# Fitting a minibinder to thiol-disulphide oxidoreductase DCC

The binder covers a largely helical surface of the target, thiol-disulphide oxidoreductase DCC from Betaproteobacteria. Aromatic and aliphatic side chains make up much of this surface, alongside a loop and a few charged residues. The binder, 65 residues long, meets it with its second and third helices.

Target sequence: MLKTMKITVLFDGKCGVCSKEISFYKRVAPKGHFIWQDVNSIDSKEKYNIELHTALKHLHVIDNEKIFIGVDAFARIWKNITYFKFLSFLIQLPLIYSLAKYFYNIFAEYRYKRLKHCQILEKEAK

Starting binder: QEEEEEKKELVRAISETAEELAEQGNVDLALIFGYFFFMFLGAFLSDELMEELLESFERIAEKDQ

Here is the predicted structure of the unmutated complex.
Amino acid sequence: MLKTMKITVLFDGKCGVCSKEISFYKRVAPKGHFIWQDVNSIDSKEKYNIELHTALKHLHVIDNEKIFIGVDAFARIWKNITYFKFLSFLIQLPLIYSLAKYFYNIFAEYRYKRLKHCQILEKEAK
Amino acid sequence: QEEEEEKKELVRAISETAEELAEQGNVDLALIFGYFFFMFLGAFLSDELMEELLESFERIAEKDQ
């Protein structure tokens, strides 16, 4: 049978909050199931066909060639960590999902606009 | 100084609570509890204290495996 494919998590390694969250996952997640990819150290467009500004703005998860973004990315990570499967179920309930998307989008926009490396990238793109 | 000692006590309490939950067989709850406290307290704790929390949670996950 084919090997189980690993789950790739694209994160912003220069973002303090993002890095702390990924540090937690690295310590408790099953070994060998995840590829933790700092988007600042690779060409995400070339390797994953995901624009850098998009990858810096929202968390991305690639699982079986499907791309999960934002809240969906968190739900996918949690689904693949045994201890957090119940949390993955909860975040996908309609009301909770809607609230999570609303607040995550506000947080993500705020974070993206404040970070120096994101601001520099935006200036270069224009 | 007094505030820093309070933070050290908080980290110890969180770690002990998570380890107690894990010993009771509630590893899922221990790590979910740990995750939310780690994320909420990250802005207020030093890197050293954050590392202590991560080591505690890692030990819990390793024992379960």

All structures and outcomes here are computed rather than measured, so real binding may differ.

## Trial 1: Phe57Tyr

Problem: Phe57, in binder helix 3, rests against target Phe24. What does adding a hydroxyl do?

Solution: The variant ranks far worse, and the starting design remains the running best. No reliable pose emerges, so a poor fit for the hydroxyl is only an inference.

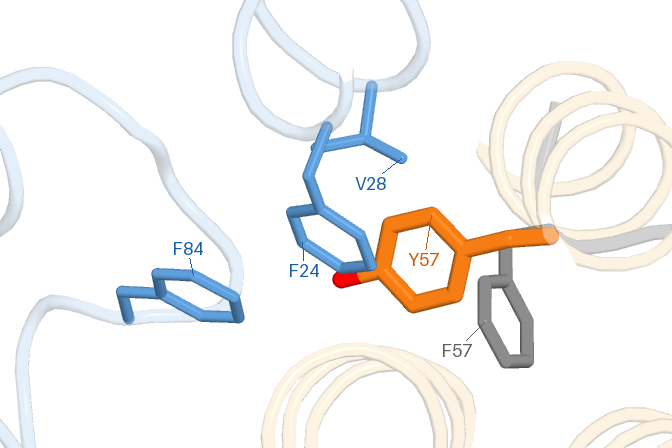
Phe57Tyr laid onto the earlier pose near target Phe24, Val28 and Phe84, with the old side chain gray, the new one orange and target residues blue. Here and below, any dashes link polar atoms that lie close in one sampled model; some don't hold up in repeat predictions, and the text doesn't count them.

## Trial 2: Gly42Gln

Problem: Gly42, in binder helix 2, makes a backbone hydrogen bond with target Lys20. How does glutamine fare here?

Solution: The replacement is predicted to be advantageous and is carried forward. The pose shifts, and Gln42 lies against target Phe107. Binder Leu31 gains target Phe84, binder Ile32 trades Phe84 for Phe86 and Leu87, and binder Phe38 leaves target Lys20 and Phe24. The benefit may come from the new side chain's packing, the broader rearrangement, or both.

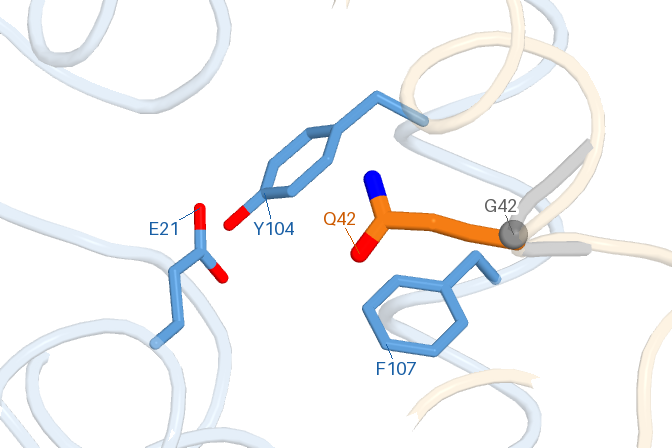
Gly42Gln, with the old binder laid onto the new pose, near target Glu21, Tyr104 and Phe107.

## Trial 3: Leu54Asn

Problem: Leu54, in binder helix 3, now sits against target Lys20 and Glu21. Does polar asparagine suit these neighbours?

Solution: The predicted effect is strongly negative, so leucine stays. The binder cannot be placed with confidence. Leucine probably covers the hydrocarbon stems of those charged residues better than asparagine can, and it also favors a helix more.

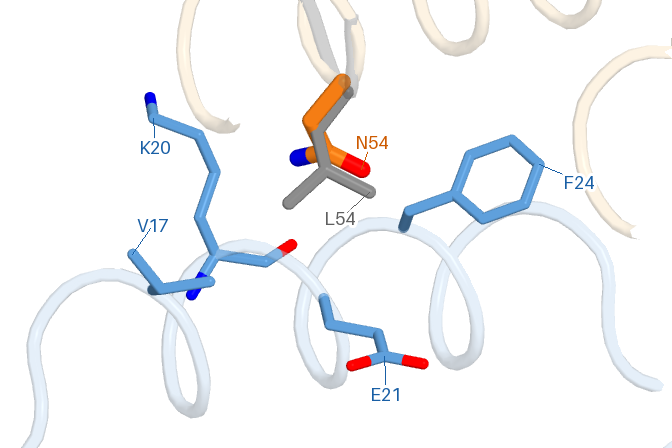
Leu54Asn laid onto the earlier pose near target Val17, Lys20, Glu21 and Phe24.

## Trial 4: Glu62Lys

Problem: Glu62, late in binder helix 3, only grazes target Arg27. What follows from reversing its charge?

Solution: The design ranks far below the running best and is dropped. Lys62 brings a positive charge near Arg27. Repulsion may contribute, but this marginal contact does not by itself explain so large a loss.

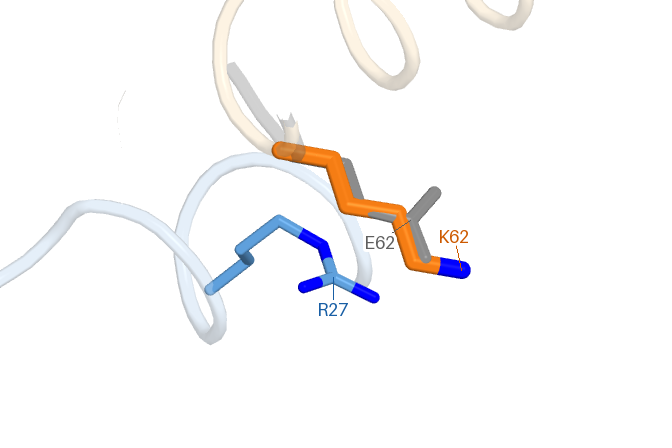
Glu62Lys beside target Arg27.

## Trial 5: Leu31Tyr

Problem: Leu31, in binder helix 2, nestles against Tyr83 and Phe84 of the target loop. How does another aromatic ring fit among them?

Solution: It is predicted to be very damaging, and Leu31 is retained. There is no dependable pose to inspect, though tyrosine may be too bulky for the space.

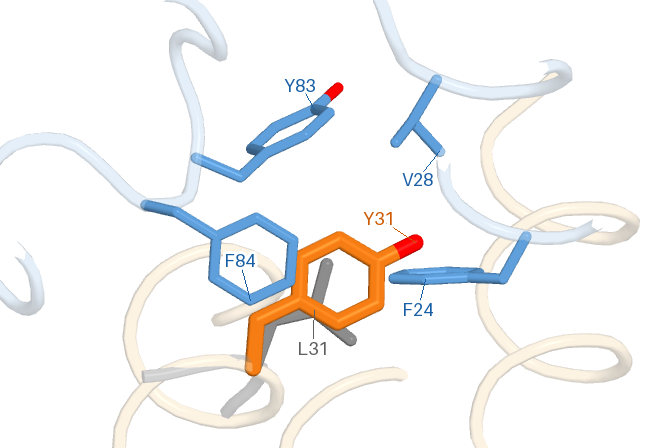
Leu31Tyr with target Phe24, Val28, Tyr83 and Phe84.

## Trial 6: Ile32Gln

Problem: Ile32, in binder helix 2, touches target Phe86 and Leu87. What happens when an amide takes its place?

Solution: This variant is predicted to bind more tightly and becomes the running best. Gln32 hydrogen-bonds to the backbone of target Tyr83, Phe86 and Leu87 while lying against Tyr83, Phe84 and Leu87. Despite its oily side chains, this stretch of the target seems to offer backbone groups that reward a polar partner.

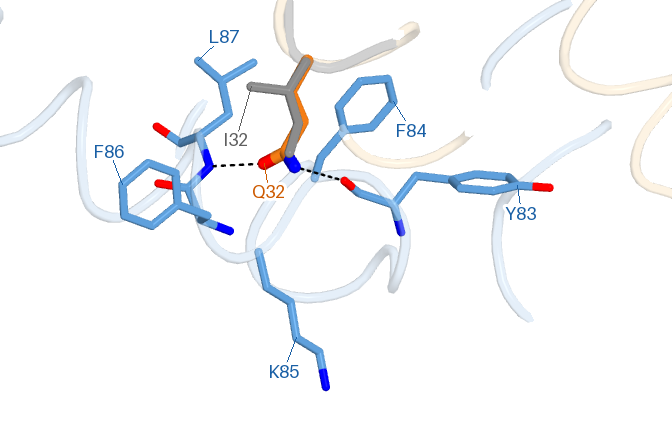
Ile32Gln beside the target stretch from Tyr83 to Leu87.

## Trial 7: Met39Phe

Problem: Met39, in binder helix 2, contacts target Phe74 and Trp78. How does a rigid ring compare with its flexible chain?

Solution: The two rank about equally, and methionine stays. Phe39 keeps both partners and adds target Val71, Ala100 and Tyr104, while binder Tyr35 gains target Leu87. There appears to be room for a ring, but more contacts need not mean a better design.

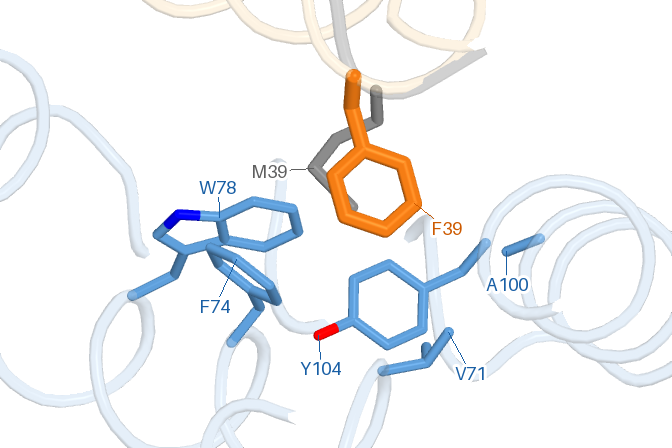
Met39Phe among target Val71, Phe74, Trp78, Ala100 and Tyr104.

## Trial 8: Phe36Tyr

Problem: Phe36, in binder helix 2, leans on target Leu87 and Leu90. What difference does tyrosine make?

Solution: The result is far inferior by the score and is set aside. Tyr36 keeps Leu87 but loses Leu90, and binder Phe40 parts from target Ile91. A hydroxyl is costly to bury among leucines, which may unsettle the nearby packing.

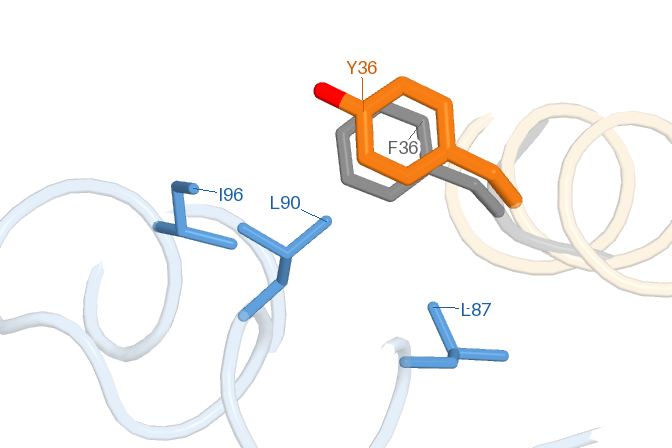
Phe36Tyr near target Leu87, Leu90 and Ile96.

## Trial 9: Phe57Tyr

Problem: Binder Phe57 still meets target Phe24. With Gln42 and Gln32 in place, how does tyrosine fare?

Solution: Again it ranks far worse, so phenylalanine remains. Tyr57 hardly reaches Phe24, and binder Tyr35 loses its hydrogen bond to target Tyr25. The same outcome in two backgrounds suggests that this site prefers a wholly nonpolar ring.

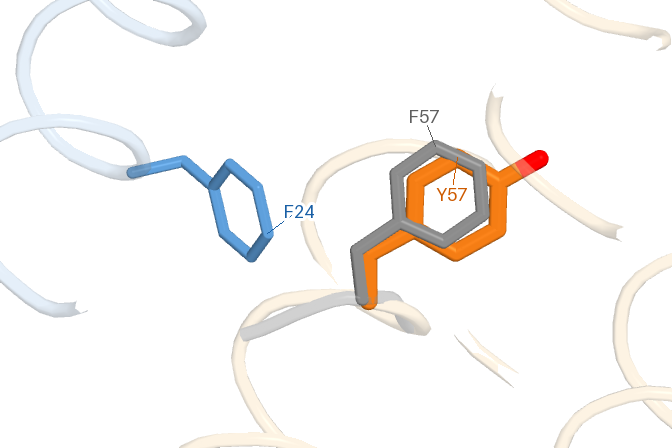
Phe57Tyr beside target Phe24.

## Trial 10: Tyr35Met

Problem: Tyr35, in binder helix 2, hydrogen-bonds to target Glu21 and Tyr25 and also touches Phe24, Trp78 and Phe84. What does methionine do here?

Solution: The predicted effect is positive, and Met35 joins the running best. It gives up the hydrogen bonds and the Glu21 contact, keeps the aromatic neighbours and adds target Leu87. Binder Glu58 also gains target Phe24. A flexible, nonpolar chain may fit this aromatic cluster well enough to outweigh the lost bonds.

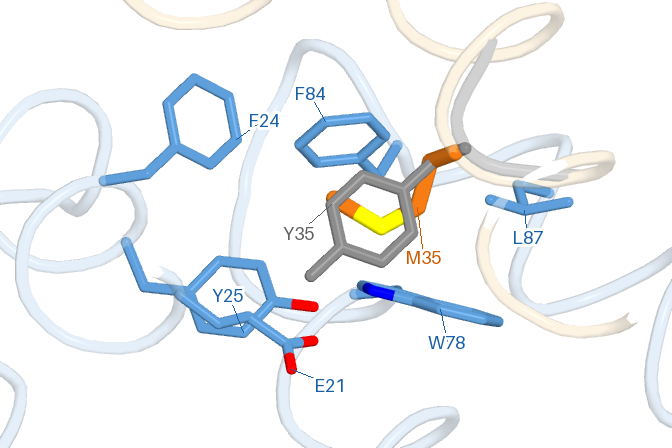
Tyr35Met among target Glu21, Phe24, Tyr25, Trp78, Phe84 and Leu87.

## Trial 11: Ala43Pro

Problem: Ala43, in the binder loop after helix 2, touches target Phe107. What is the effect of proline?

Solution: It is predicted to be tolerated, without gain, so alanine stays. Pro43 reaches target Phe103 and Ile106 as well as Phe107, and binder Glu62 forms a salt bridge with target Arg27. The loop presumably accommodates proline's restricted backbone.

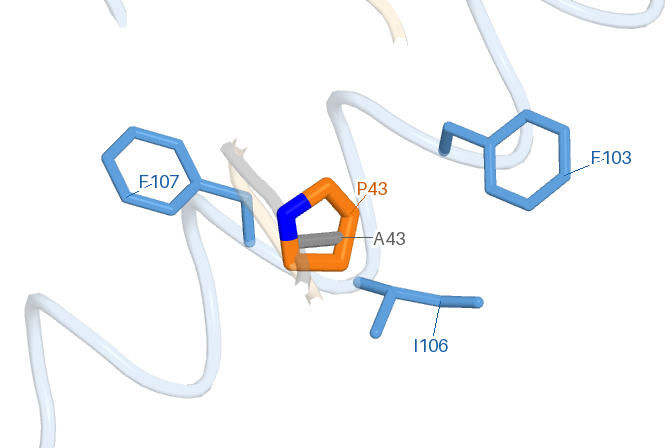
Ala43Pro near target Phe103, Ile106 and Phe107.

## Trial 12: Ser15Ile

Problem: Ser15, in binder helix 1, has no lasting contact with the target. Does isoleucine change anything?

Solution: The ranking is essentially unchanged, and serine is kept. Ile15 finds no consistent partner on the target either, which probably explains the indifference.

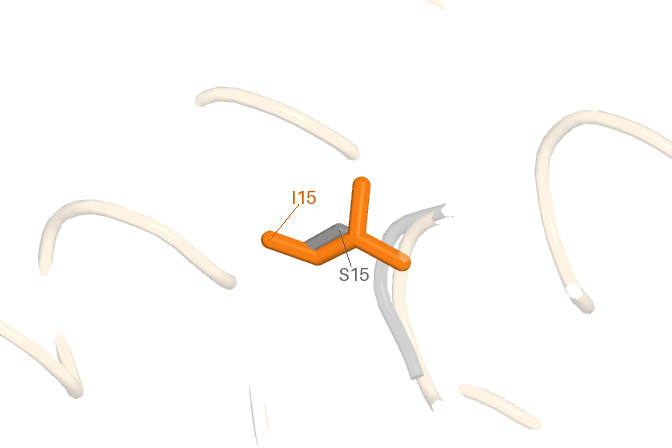
Ser15Ile, with no target residue close enough to draw.

## Trial 13: Met39Phe

Problem: Binder Met39 still touches target Phe74 and Trp78, but now has Met35 one turn away. How does phenylalanine do in this setting?

Solution: It again ranks about level with the running best and is not adopted. The ring adds target Val71, Ala100 and Tyr104 as before, and binder Gln32 gains packing against target Phe86. Either hydrophobic side chain seems adequate.

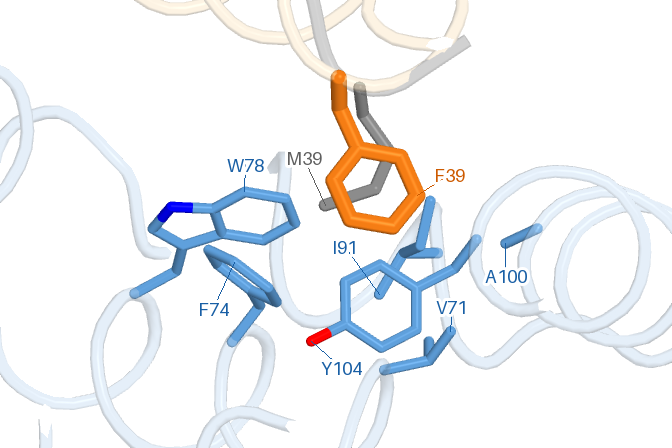
Met39Phe with target Val71, Phe74, Trp78, Ile91, Ala100 and Tyr104.

## Trial 14: Phe40Lys

Problem: Phe40, in binder helix 2, lies among target Ile91, Leu99, Ala100 and Phe103. What comes of putting lysine there?

Solution: The variant is predicted to bind much more weakly and is discarded. Lys40 holds no stable contact with the target, and binder Gln32 loses its packing against target Leu87. This hydrophobic patch likely offers a charge nothing in return for leaving water.

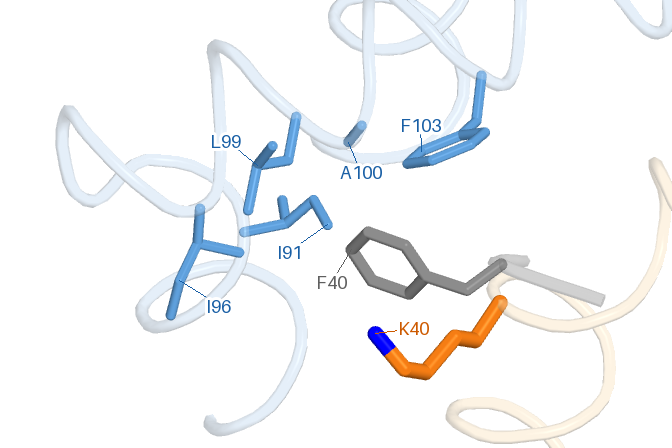
Phe40Lys near target Ile91, Ile96, Leu99, Ala100 and Phe103.

## Trial 15: Gln32Ser

Problem: Binder Gln32 bonds to the backbone of target Tyr83, Phe86 and Leu87. How does the shorter serine compare?

Solution: The predicted effect is about neutral, and glutamine stays. Ser32 retains only the hydrogen bond to the Tyr83 backbone, suggesting that this bond may matter more than glutamine's other contacts.

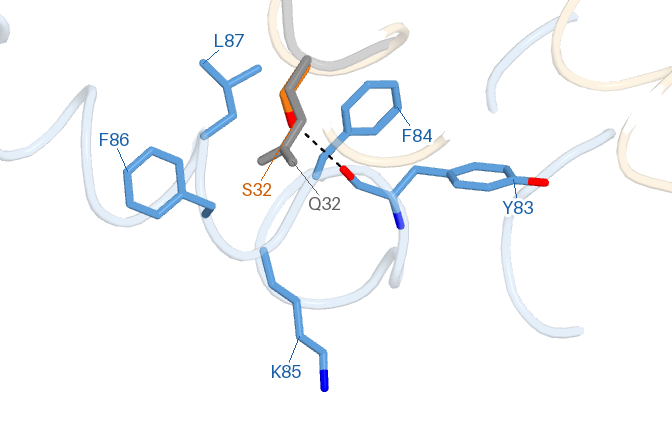
Gln32Ser beside target residues Tyr83 to Leu87.

## Trial 16: Gln32Leu

Problem: Besides its hydrogen bonds, binder Gln32 presses against target Tyr83, Phe84 and Leu87. What about leucine, similar in size but nonpolar?

Solution: Leucine ranks far worse, leaving Gln32 in place. It touches only target Phe86, and binder Phe36 loses target Leu90. Taken with isoleucine and serine, this suggests that hydrogen bonding counts for more than size here.

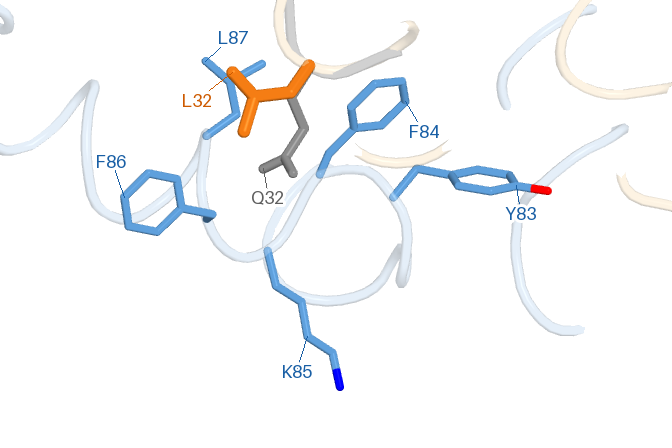
Gln32Leu beside target residues Tyr83 to Leu87.

## Trial 17: Glu62Arg

Problem: Binder Glu62 still makes only glancing contact with target Arg27. What does arginine do at this position?

Solution: It is predicted to be tolerated, with no real change, so the running best stands. Arg62 places a like charge near Arg27, just as lysine did in an earlier background. Charge alone therefore cannot explain lysine's result, and the contacts leave the difference unresolved.

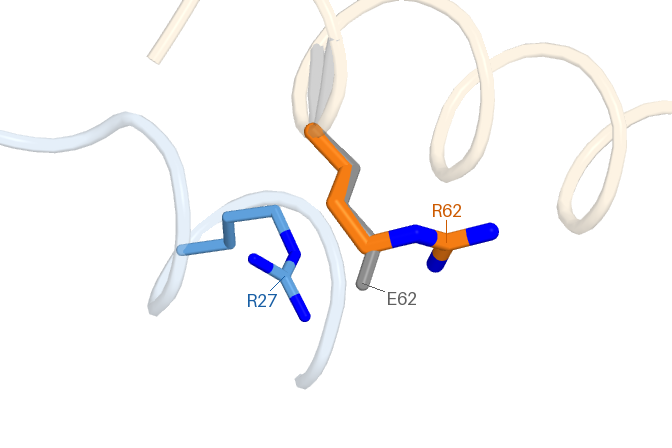
Glu62Arg beside target Arg27.

## What this target wants from a binder

The overall best design carries Ile32Gln/Tyr35Met/Gly42Gln. It ranks far better than the start, and its interface is predicted with confidence.

Final binder: QEEEEEKKELVRAISETAEELAEQGNVDLALQFGMFFFMFLQAFLSDELMEELLESFERIAEKDQ

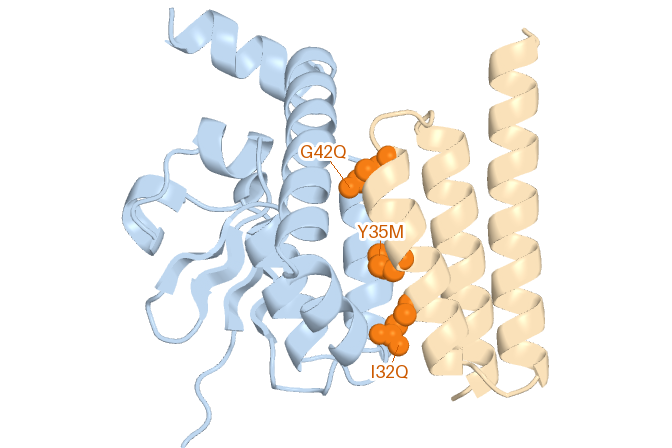
The final complex, with the target pale blue, the binder pale orange and the side chains that differ from the start as orange spheres.

The predictions favor a mostly hydrophobic face on binder helix 2. Leu31 meets target Phe24, Tyr83 and Phe84, while Met35 and either methionine or phenylalanine at position 39 settle around target Trp78. Binder Phe36 and Phe40 cover the nonpolar surface that includes target Leu87, Leu90, Ile91 and Phe103. Position 32 does best with a polar side chain, glutamine or serine, that can bond to the target backbone at Tyr83. At position 42, glutamine reaching target Phe107 is preferred to glycine.

On binder helix 3, the predictions favor keeping Leu54 against target Lys20 and Glu21, and Phe57 against target Phe24. Binder Asp47, Glu55 and Glu58 form modelled salt bridges with target Arg114, Lys20 and Arg27 respectively, though no trial tests them.

The replacements that the predictions disfavor in the binder are tyrosine at 31, 36 or 57, a branched hydrocarbon at 32, lysine at 40 and asparagine at 54. Lysine at 62 also fares badly, although arginine there is tolerated.